User: A tryptophan sits on one strand of the site on this target, a bacterial DUF3574 domain-containing protein. How does a 91-residue minibinder meet it?

Target sequence: MRRLAPLFILWAIACSSVLYVREQCDTLYFGTARPDGTSVTDAEWRQFVREVIEPHVPGFTQWAAQGEWKGKSEATHIVQIVHSAREQPPIAQMIAEYKQRFAQESVLHVRSIVWLQVR

Starting binder: EEELEIDTRRDKEVEVEVNGKKYTIRIKRDGDDVTLSFIDSDGETLFEAFYDEKLVRSFSLALRFPDDDDNLDVYVLIDPDGRVSFRLRSQ

Predicted structure:
């Protein structure tokens, strides 16, 4: 009976400090190519993070990546925010502000559940 | 292992079965905005992606969820032509 593992997970959350806690992971993919052919600079990105993300998010991870599509490459800033369902970051607000500041038309947003343990 | 390709240009739900368990892939549209949802048999949403269908570039996701004694690996490719490919694997 392989279906008992979910029940153990639910019970473990109730019983132990080593339990995994289910949380939400929001990942935002901020493309840097602008419609006028310029790019969002590192200085502009740092200012956006300081002014728009940091005030609302006590902790997050970010990294730089390259997006590829049909042989074309675009530098992309990725922001990952892990949070409880009760502590919702203002994702729509952050996306709208990015679009407004940098003339971006869209931002890919992925939300998933994750199981966390802080050791 | 299960593979499928889904047309995202209109609302739909597609069921897929992996290792005896049923999952639902849901496409919901609001104009050009797409919400892609992956839902387990208990009705829990395991992940969602939110994007503009006209503006999205090809993007891959690789996700792993617990599944009894195994893991469910979910590989997703989102394309700009109203196409999403899923590959689902229990290990």
């Amino acid at each position: 009976m392989r279906r008992l593992a979910p029940l153990f997970i639910l019970w473990a959350i109730a019983c132990s400090s080593v339990l995994y806690v289910r949380e939400q992971c929001d990942t935002l993919y901020f493309g840097t190519a602008r419609p006028d052919g310029t790019s969002v600079t590192d200085a502009e990105w740092r200012q956006f993070v300081r002014e728009v993300i940091e005030p609302h998010v006590p902790g997050f991870t970010q990294w730089a990546a390259q997006g590829e599509w049909k042989g074309k490459s675009e530098a992309t800033h990725i922001v990952q925010i892990v949070h409880s369902a009760r502590e919702q970051p203002p994702i729509a607000q952050m996306i709208a502000e990015y679009k407004q500041r940098f003339a971006q038309e869209s931002v890919l947003h992925v939300r998933s559940i994750v199981w966390l343990q802080v050791r | 292992e299960e593979e499928l390709e889904i047309d995202t240009r209109r609302d739909k739900e597609v069921e897929v079965e992996v290792n005896g368990k049923k999952y639902t892939i849901r496409i919901k549209r609001d104009g050009d905005d797409v919400t892609l949802s992956f839902i387990d048999s208990d009705g829990e949403t395991l992940f969602e992606a939110f994007y503009d269908e006209k503006l999205v570039r090809s993007f891959s996701l690789a996700l792993r969820f617990p599944d009894d004694d195994d893991n469910l690996d979910v590989y997703v490719l989102i394309d700009p032509d109203g196409r999403v490919s899923f590959r689902l694997r229990s290990q």

Reply: Binder Arg57, Ser58 and Pro80 gather around that residue, the target's Trp69. The binder's fifth strand pairs with target residues His109 to Ile113 through backbone hydrogen bonds, and its sixth adds hydrophobic packing. All structures and binding verdicts here come from computation, not experiment.

User: Is predicted binding tighter or looser after F50D and Y51W?

Reply: Far looser, with no reliable pose. Both changes sit on the pairing strand, where binder Phe50 packs against and backbone-bonds to target His109, and Tyr51 rests on target Leu108. One ring disappears and the other grows, but their effects cannot be separated.

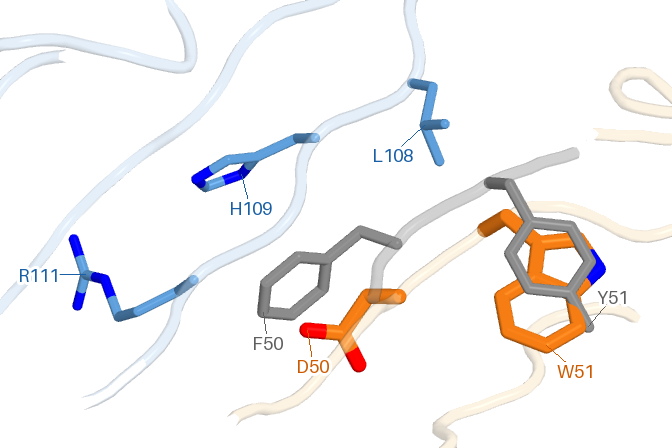
F50D and Y51W near target Leu108, His109 and Arg111, with old side chains gray, new ones orange and target residues blue. The close-ups each come from a single predicted structure, whose polar contacts are dashed; a bond that most other predictions lack is treated as absent in the text.

User: Do F50L and L61Y sacrifice predicted strength?

Reply: Yes, heavily, and no convincing complex forms. Leucine replaces the ring against target His109, while tyrosine replaces the sixth-strand leucine touching target Val110. A larger, hydroxyl-bearing ring may fit that nonpolar spot poorly.

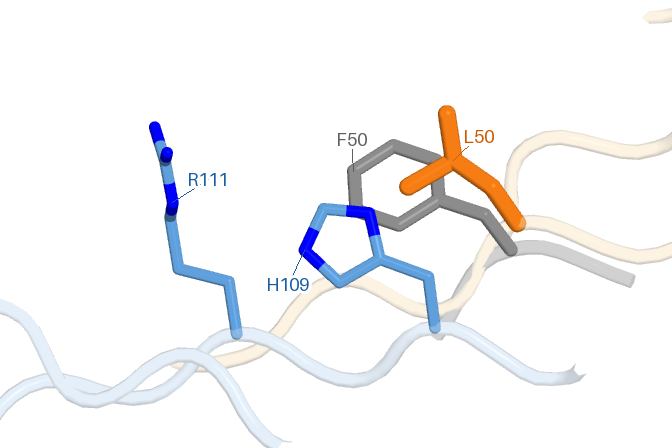
F50L beside target His109 and Arg111.

User: Should the candidate with F50P and S58E count as a downgrade?

Reply: Yes, a large predicted downgrade, with its placement uncertain. Proline lacks the backbone NH used in strand pairing, which plausibly disrupts the link to target His109. Glutamate also replaces the loop serine that hydrogen-bonds to target Trp69.

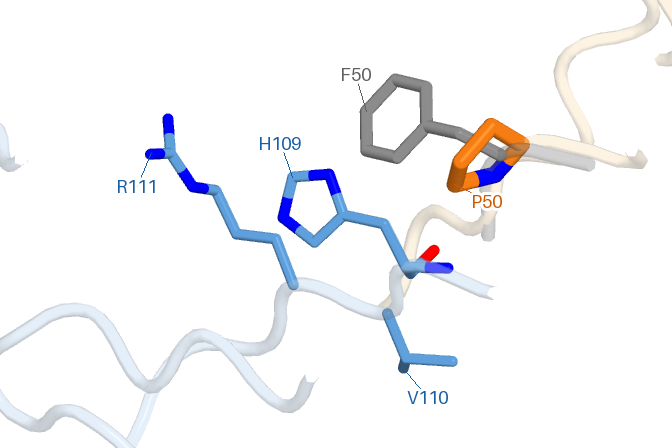
F50P laid onto the earlier design's pose, near target His109, Val110 and Arg111.

User: Tighter or looser with K21P, A49V and F50L?

Reply: Much looser in the model, with no settled pose. Binder Lys21 has no steady target contact, but proline there could distort the third strand. Ala49 only grazes target His109 and Val110, and the ring at 50 is again lost. Any of these could contribute.

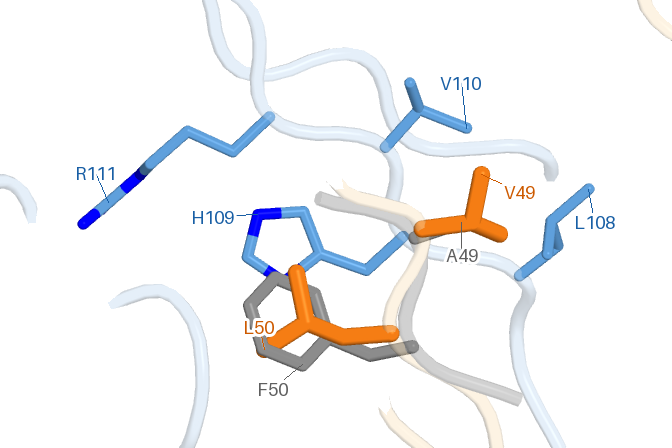
F50L and A49V near target Leu108, His109, Val110 and Arg111.

User: Do E48P, F50Y and L55E cost any strength?

Reply: Yes, the predicted loss is large and the docking unreliable. Tyrosine keeps a ring at 50, but proline probably disturbs binder Glu48's backbone pairing with target Arg111. Loop residue Leu55, which packs on target Glu105 and Ser106, becomes an acid that Glu105 could repel.

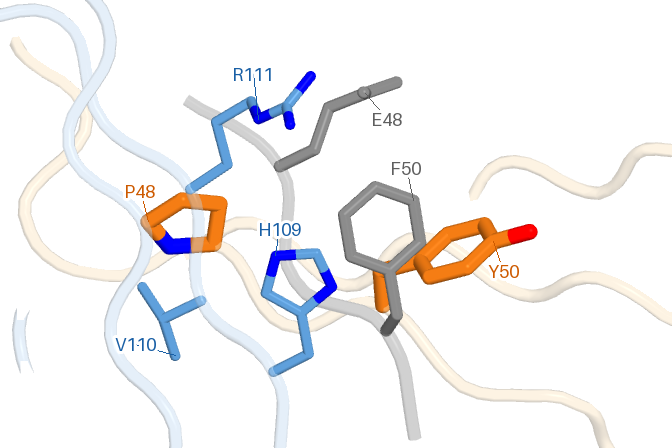
F50Y and E48P alongside target His109, Val110 and Arg111.

User: Is the combination of F50D, R57F and S58A a downgrade?

Reply: No, it is a large predicted upgrade and becomes the baseline. The pose shifts. Binder Asp50 keeps the backbone bond to target His109, so that pairing needs no ring. Position 57 trades contact with target Trp69 and a salt bridge to Glu74 for packing on target Tyr29 and Leu108, while Ala58 gives up the Trp69 hydrogen bond.

Binder Asp52 also gains a backbone bond to target Ser106. Burying phenylalanine and extending the pairing may explain the gain, though no single change can claim it.

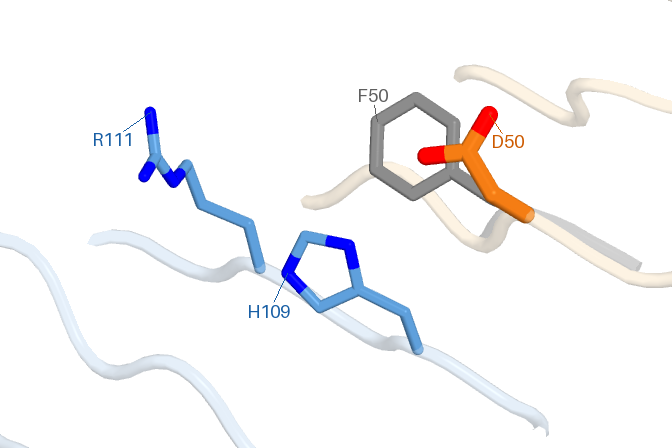
F50D next to target His109 and Arg111.

User: From that baseline, tighter or looser after D52S and P66F?

Reply: Far looser, by prediction. At the end of the pairing strand, binder Ser52 keeps the contacts with target Ser106 and removes a negative charge near target Glu105. On the sixth strand, however, Pro66 packs on target Tyr20 and Trp115, whereas phenylalanine finds no steady partner. That lost fit is the likelier cause.

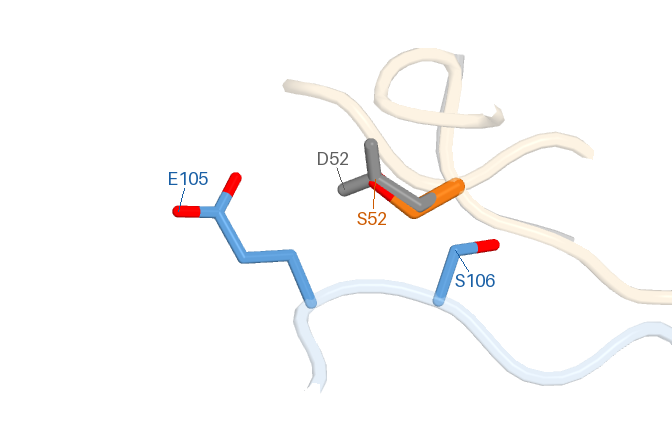
D52S with target Glu105 and Ser106.

User: Do Y51W, P66F and D79R sacrifice strength?

Reply: Yes, a great deal in the model, and the pose moves. Binder Trp51 still packs on target Leu108, and seventh-strand Arg79 leans on target Trp69, which aspartate only brushes. Phe66 again loses proline's contacts, adding to the suspicion that the compact ring suits target Trp115 better.

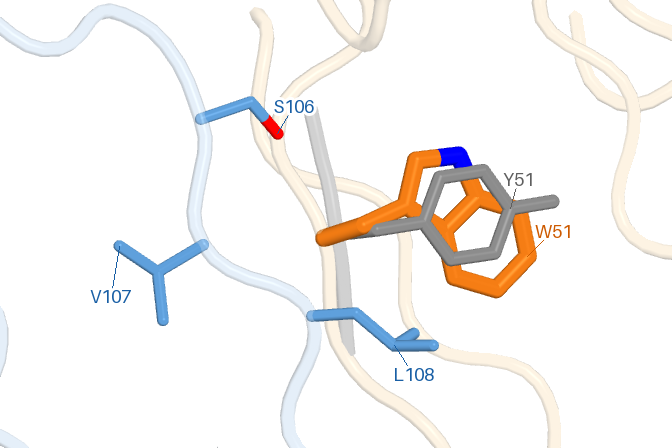
Y51W near target Ser106, Val107 and Leu108.

User: Would Y51W with D52S be a step down?

Reply: No, essentially a lateral move in the predictions, so the baseline stays. Binder Trp51 covers target Leu108 as tyrosine does. Ser52 holds target Ser106 and adds hydrogen bonds to target Lys99 and the Glu105 backbone, without a net gain. Their tolerance here points further toward P66F in the preceding losses.

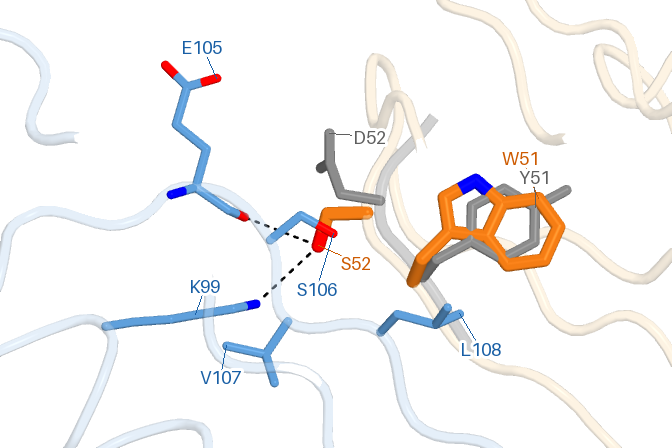
D52S and Y51W among target Lys99, Glu105, Ser106, Val107 and Leu108.

User: Tighter or looser after D52E, F59Y and F65M?

Reply: Predicted binding is much looser, with no dependable pose. Glutamate keeps a negative charge near target Glu105. On the sixth strand, binder Phe59 gains a hydroxyl where it packs on target Leu108 and Val110, and Phe65, against target Ile113 in this baseline, becomes flexible methionine. The blame cannot be apportioned.

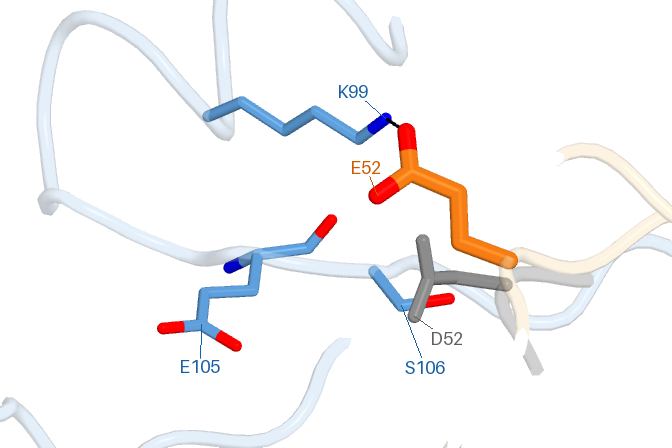
D52E near target Lys99, Glu105 and Ser106.

User: Do F47L, D52A and F59D give up strength?

Reply: Yes, predicted strength falls sharply and the binder finds no clear placement. The pairing strand loses Phe47's ring against target Ser112 and Asp52's charge beside target Glu105. The strongest suspect is Asp59, because burying a carboxylate against target Leu108 and Val110 would be costly.

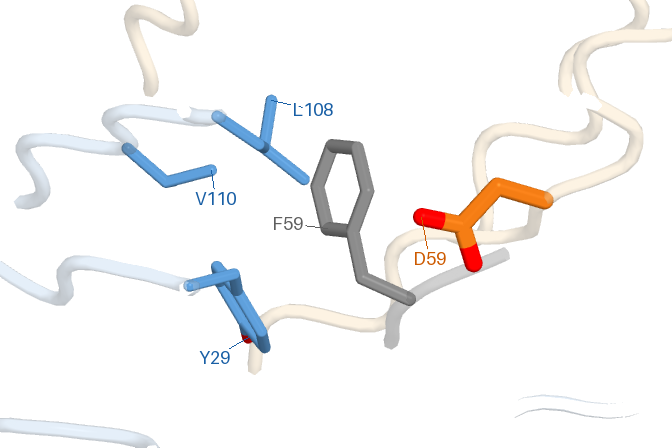
F59D laid onto the earlier design's pose, with target Tyr29, Leu108 and Val110.

User: Is the candidate carrying K54Y and F65L a downgrade?

Reply: Yes, a large one in the model. Binder Lys54, in the loop, forms a salt bridge with target Glu105, and Phe65 packs on target Ile113. Neither replacement makes steady contact, so lost charge pairing, lost packing or both may be responsible.

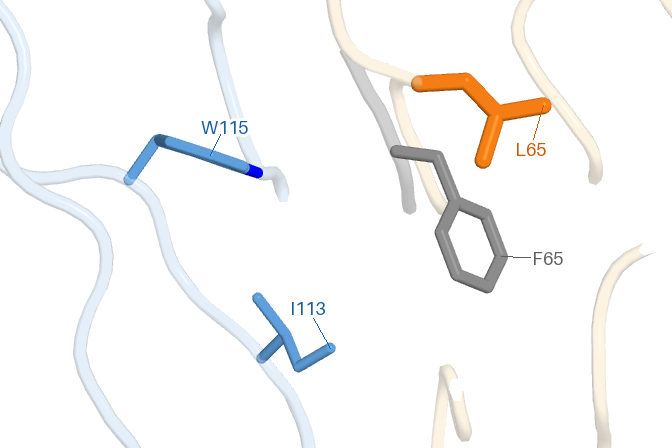
F65L near target Ile113 and Trp115.

User: Tighter or looser with D52S and V56K?

Reply: Tighter by prediction, and this becomes the baseline. In the loop, binder Val56 packs on target Trp69. Lysine instead forms a salt bridge with target Glu74 and hydrogen-bonds to target Gln104 and the Ala33 backbone. Ser52 keeps its hold on target Ser106, and Phe57 gains contact with target Gly31, although Leu55 loses packing.

Since other candidates with D52S show no gain, lysine's fit to this polar, acidic patch is the likelier contributor, perhaps helped by the serine.

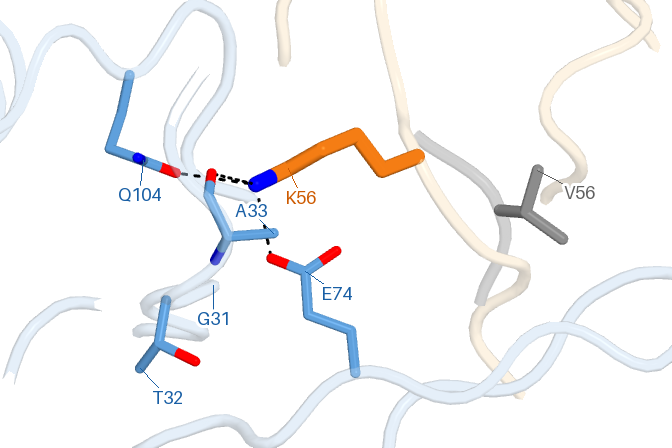
V56K, with the old binder laid onto the new pose, among target Gly31, Thr32, Ala33, Glu74 and Gln104.

User: Do A49K, Y51W and L61E sacrifice strength?

Reply: Yes, severely in the model, leaving no trustworthy pose. Binder Ala49 lies close to target Leu108, His109 and Val110, while Leu61 packs on Val110. Placing charges by this largely nonpolar stretch probably matters more than swapping the ring at 51, which an earlier candidate tolerates.

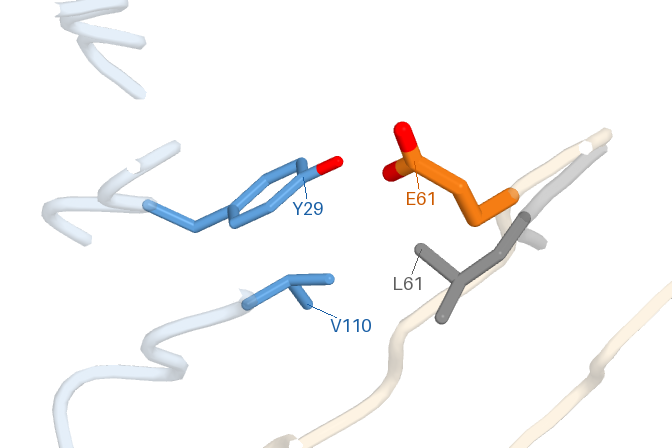
L61E laid onto the earlier design's pose, near target Tyr29 and Val110.

User: Should E3S with F57K be considered a downgrade?

Reply: Yes, a steep predicted downgrade, with a shifted pose. Binder position 3, on the first strand, makes no steady contact either way. Phe57 now lies across target Gly31, Gly67, Glu68, Glu74 and Thr76, where the glycines plausibly leave room for a flat ring. Lysine keeps only Glu74, forming a salt bridge, while binder Lys54 and Lys56 lose contacts. The new charge pair apparently cannot replace that broad packing.

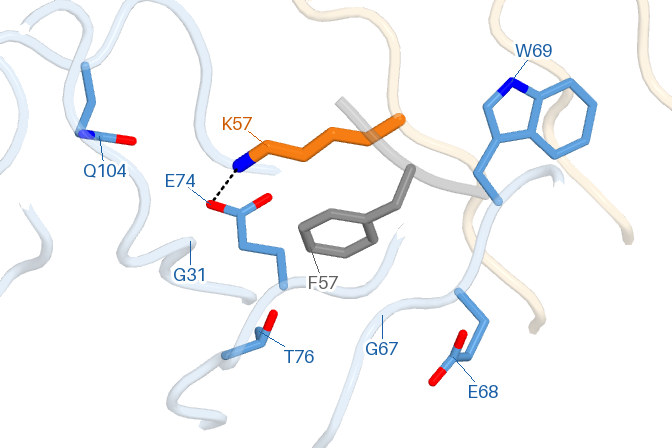
F57K amid target Gly31, Gly67, Glu68, Trp69, Glu74, Thr76 and Gln104.

User: Tighter or looser after E44D, F59H and R83F?

Reply: Neither, really, as modelled, so the baseline stands. The shorter loop residue Asp44 loses glutamate's salt bridge to target Arg22. Binder His59 preserves phenylalanine's packing on target Tyr29 and Leu108, and eighth-strand Phe83 loses arginine's faint touch on target Trp69. New packing from binder Leu61 on Tyr29 and Ile78 on Leu108 may compensate.

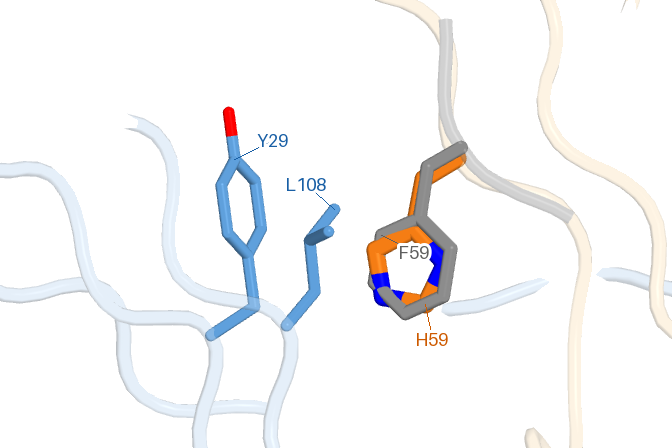
F59H beside target Tyr29 and Leu108.

User: Which design comes out best overall?

Reply: The one carrying F50D, D52S, V56K, R57F and S58A. Its predicted binding is far better than the starting binder's, and its interface is modelled with confidence.

Final binder: EEELEIDTRRDKEVEVEVNGKKYTIRIKRDGDDVTLSFIDSDGETLFEADYSEKLKFAFSLALRFPDDDDNLDVYVLIDPDGRVSFRLRSQ

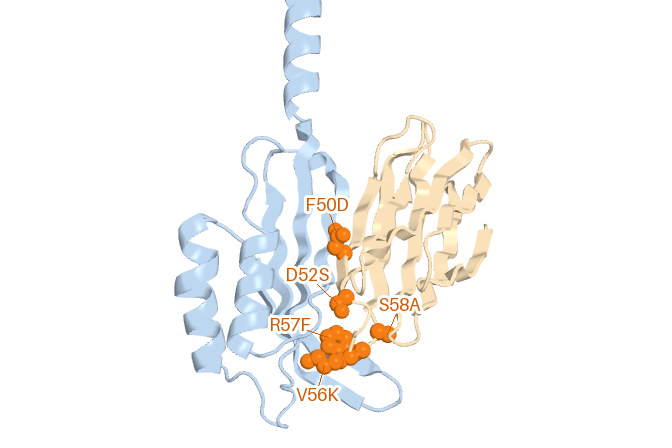
The final complex, with the target pale blue, the binder pale orange and side chains that differ from the start as orange spheres.

User: What does this target want from a binder?

Reply: The predictions favor a strand whose backbone, at binder positions 46, 48, 50 and 52, pairs with target Ile113, Arg111, His109 and Ser106. In the loop, they favor lysines at 54 and 56 for target Glu105 and Glu74, and phenylalanine at 57 over the target's glycines. Binder Ala58 backbone-bonds to target Glu68 and joins residues 79 to 81 around target Trp69.

The favored packing uses aromatic rings at binder positions 51 and 59 against target Leu108, leucine at 61 on target Val110, and proline at 66 on target Trp115. Although the evidence comes from combined changes, the predictions argue against prolines in the pairing strand, acids at 59 or 61, a bulky ring at 66, and trading the ring at 57 for a charge.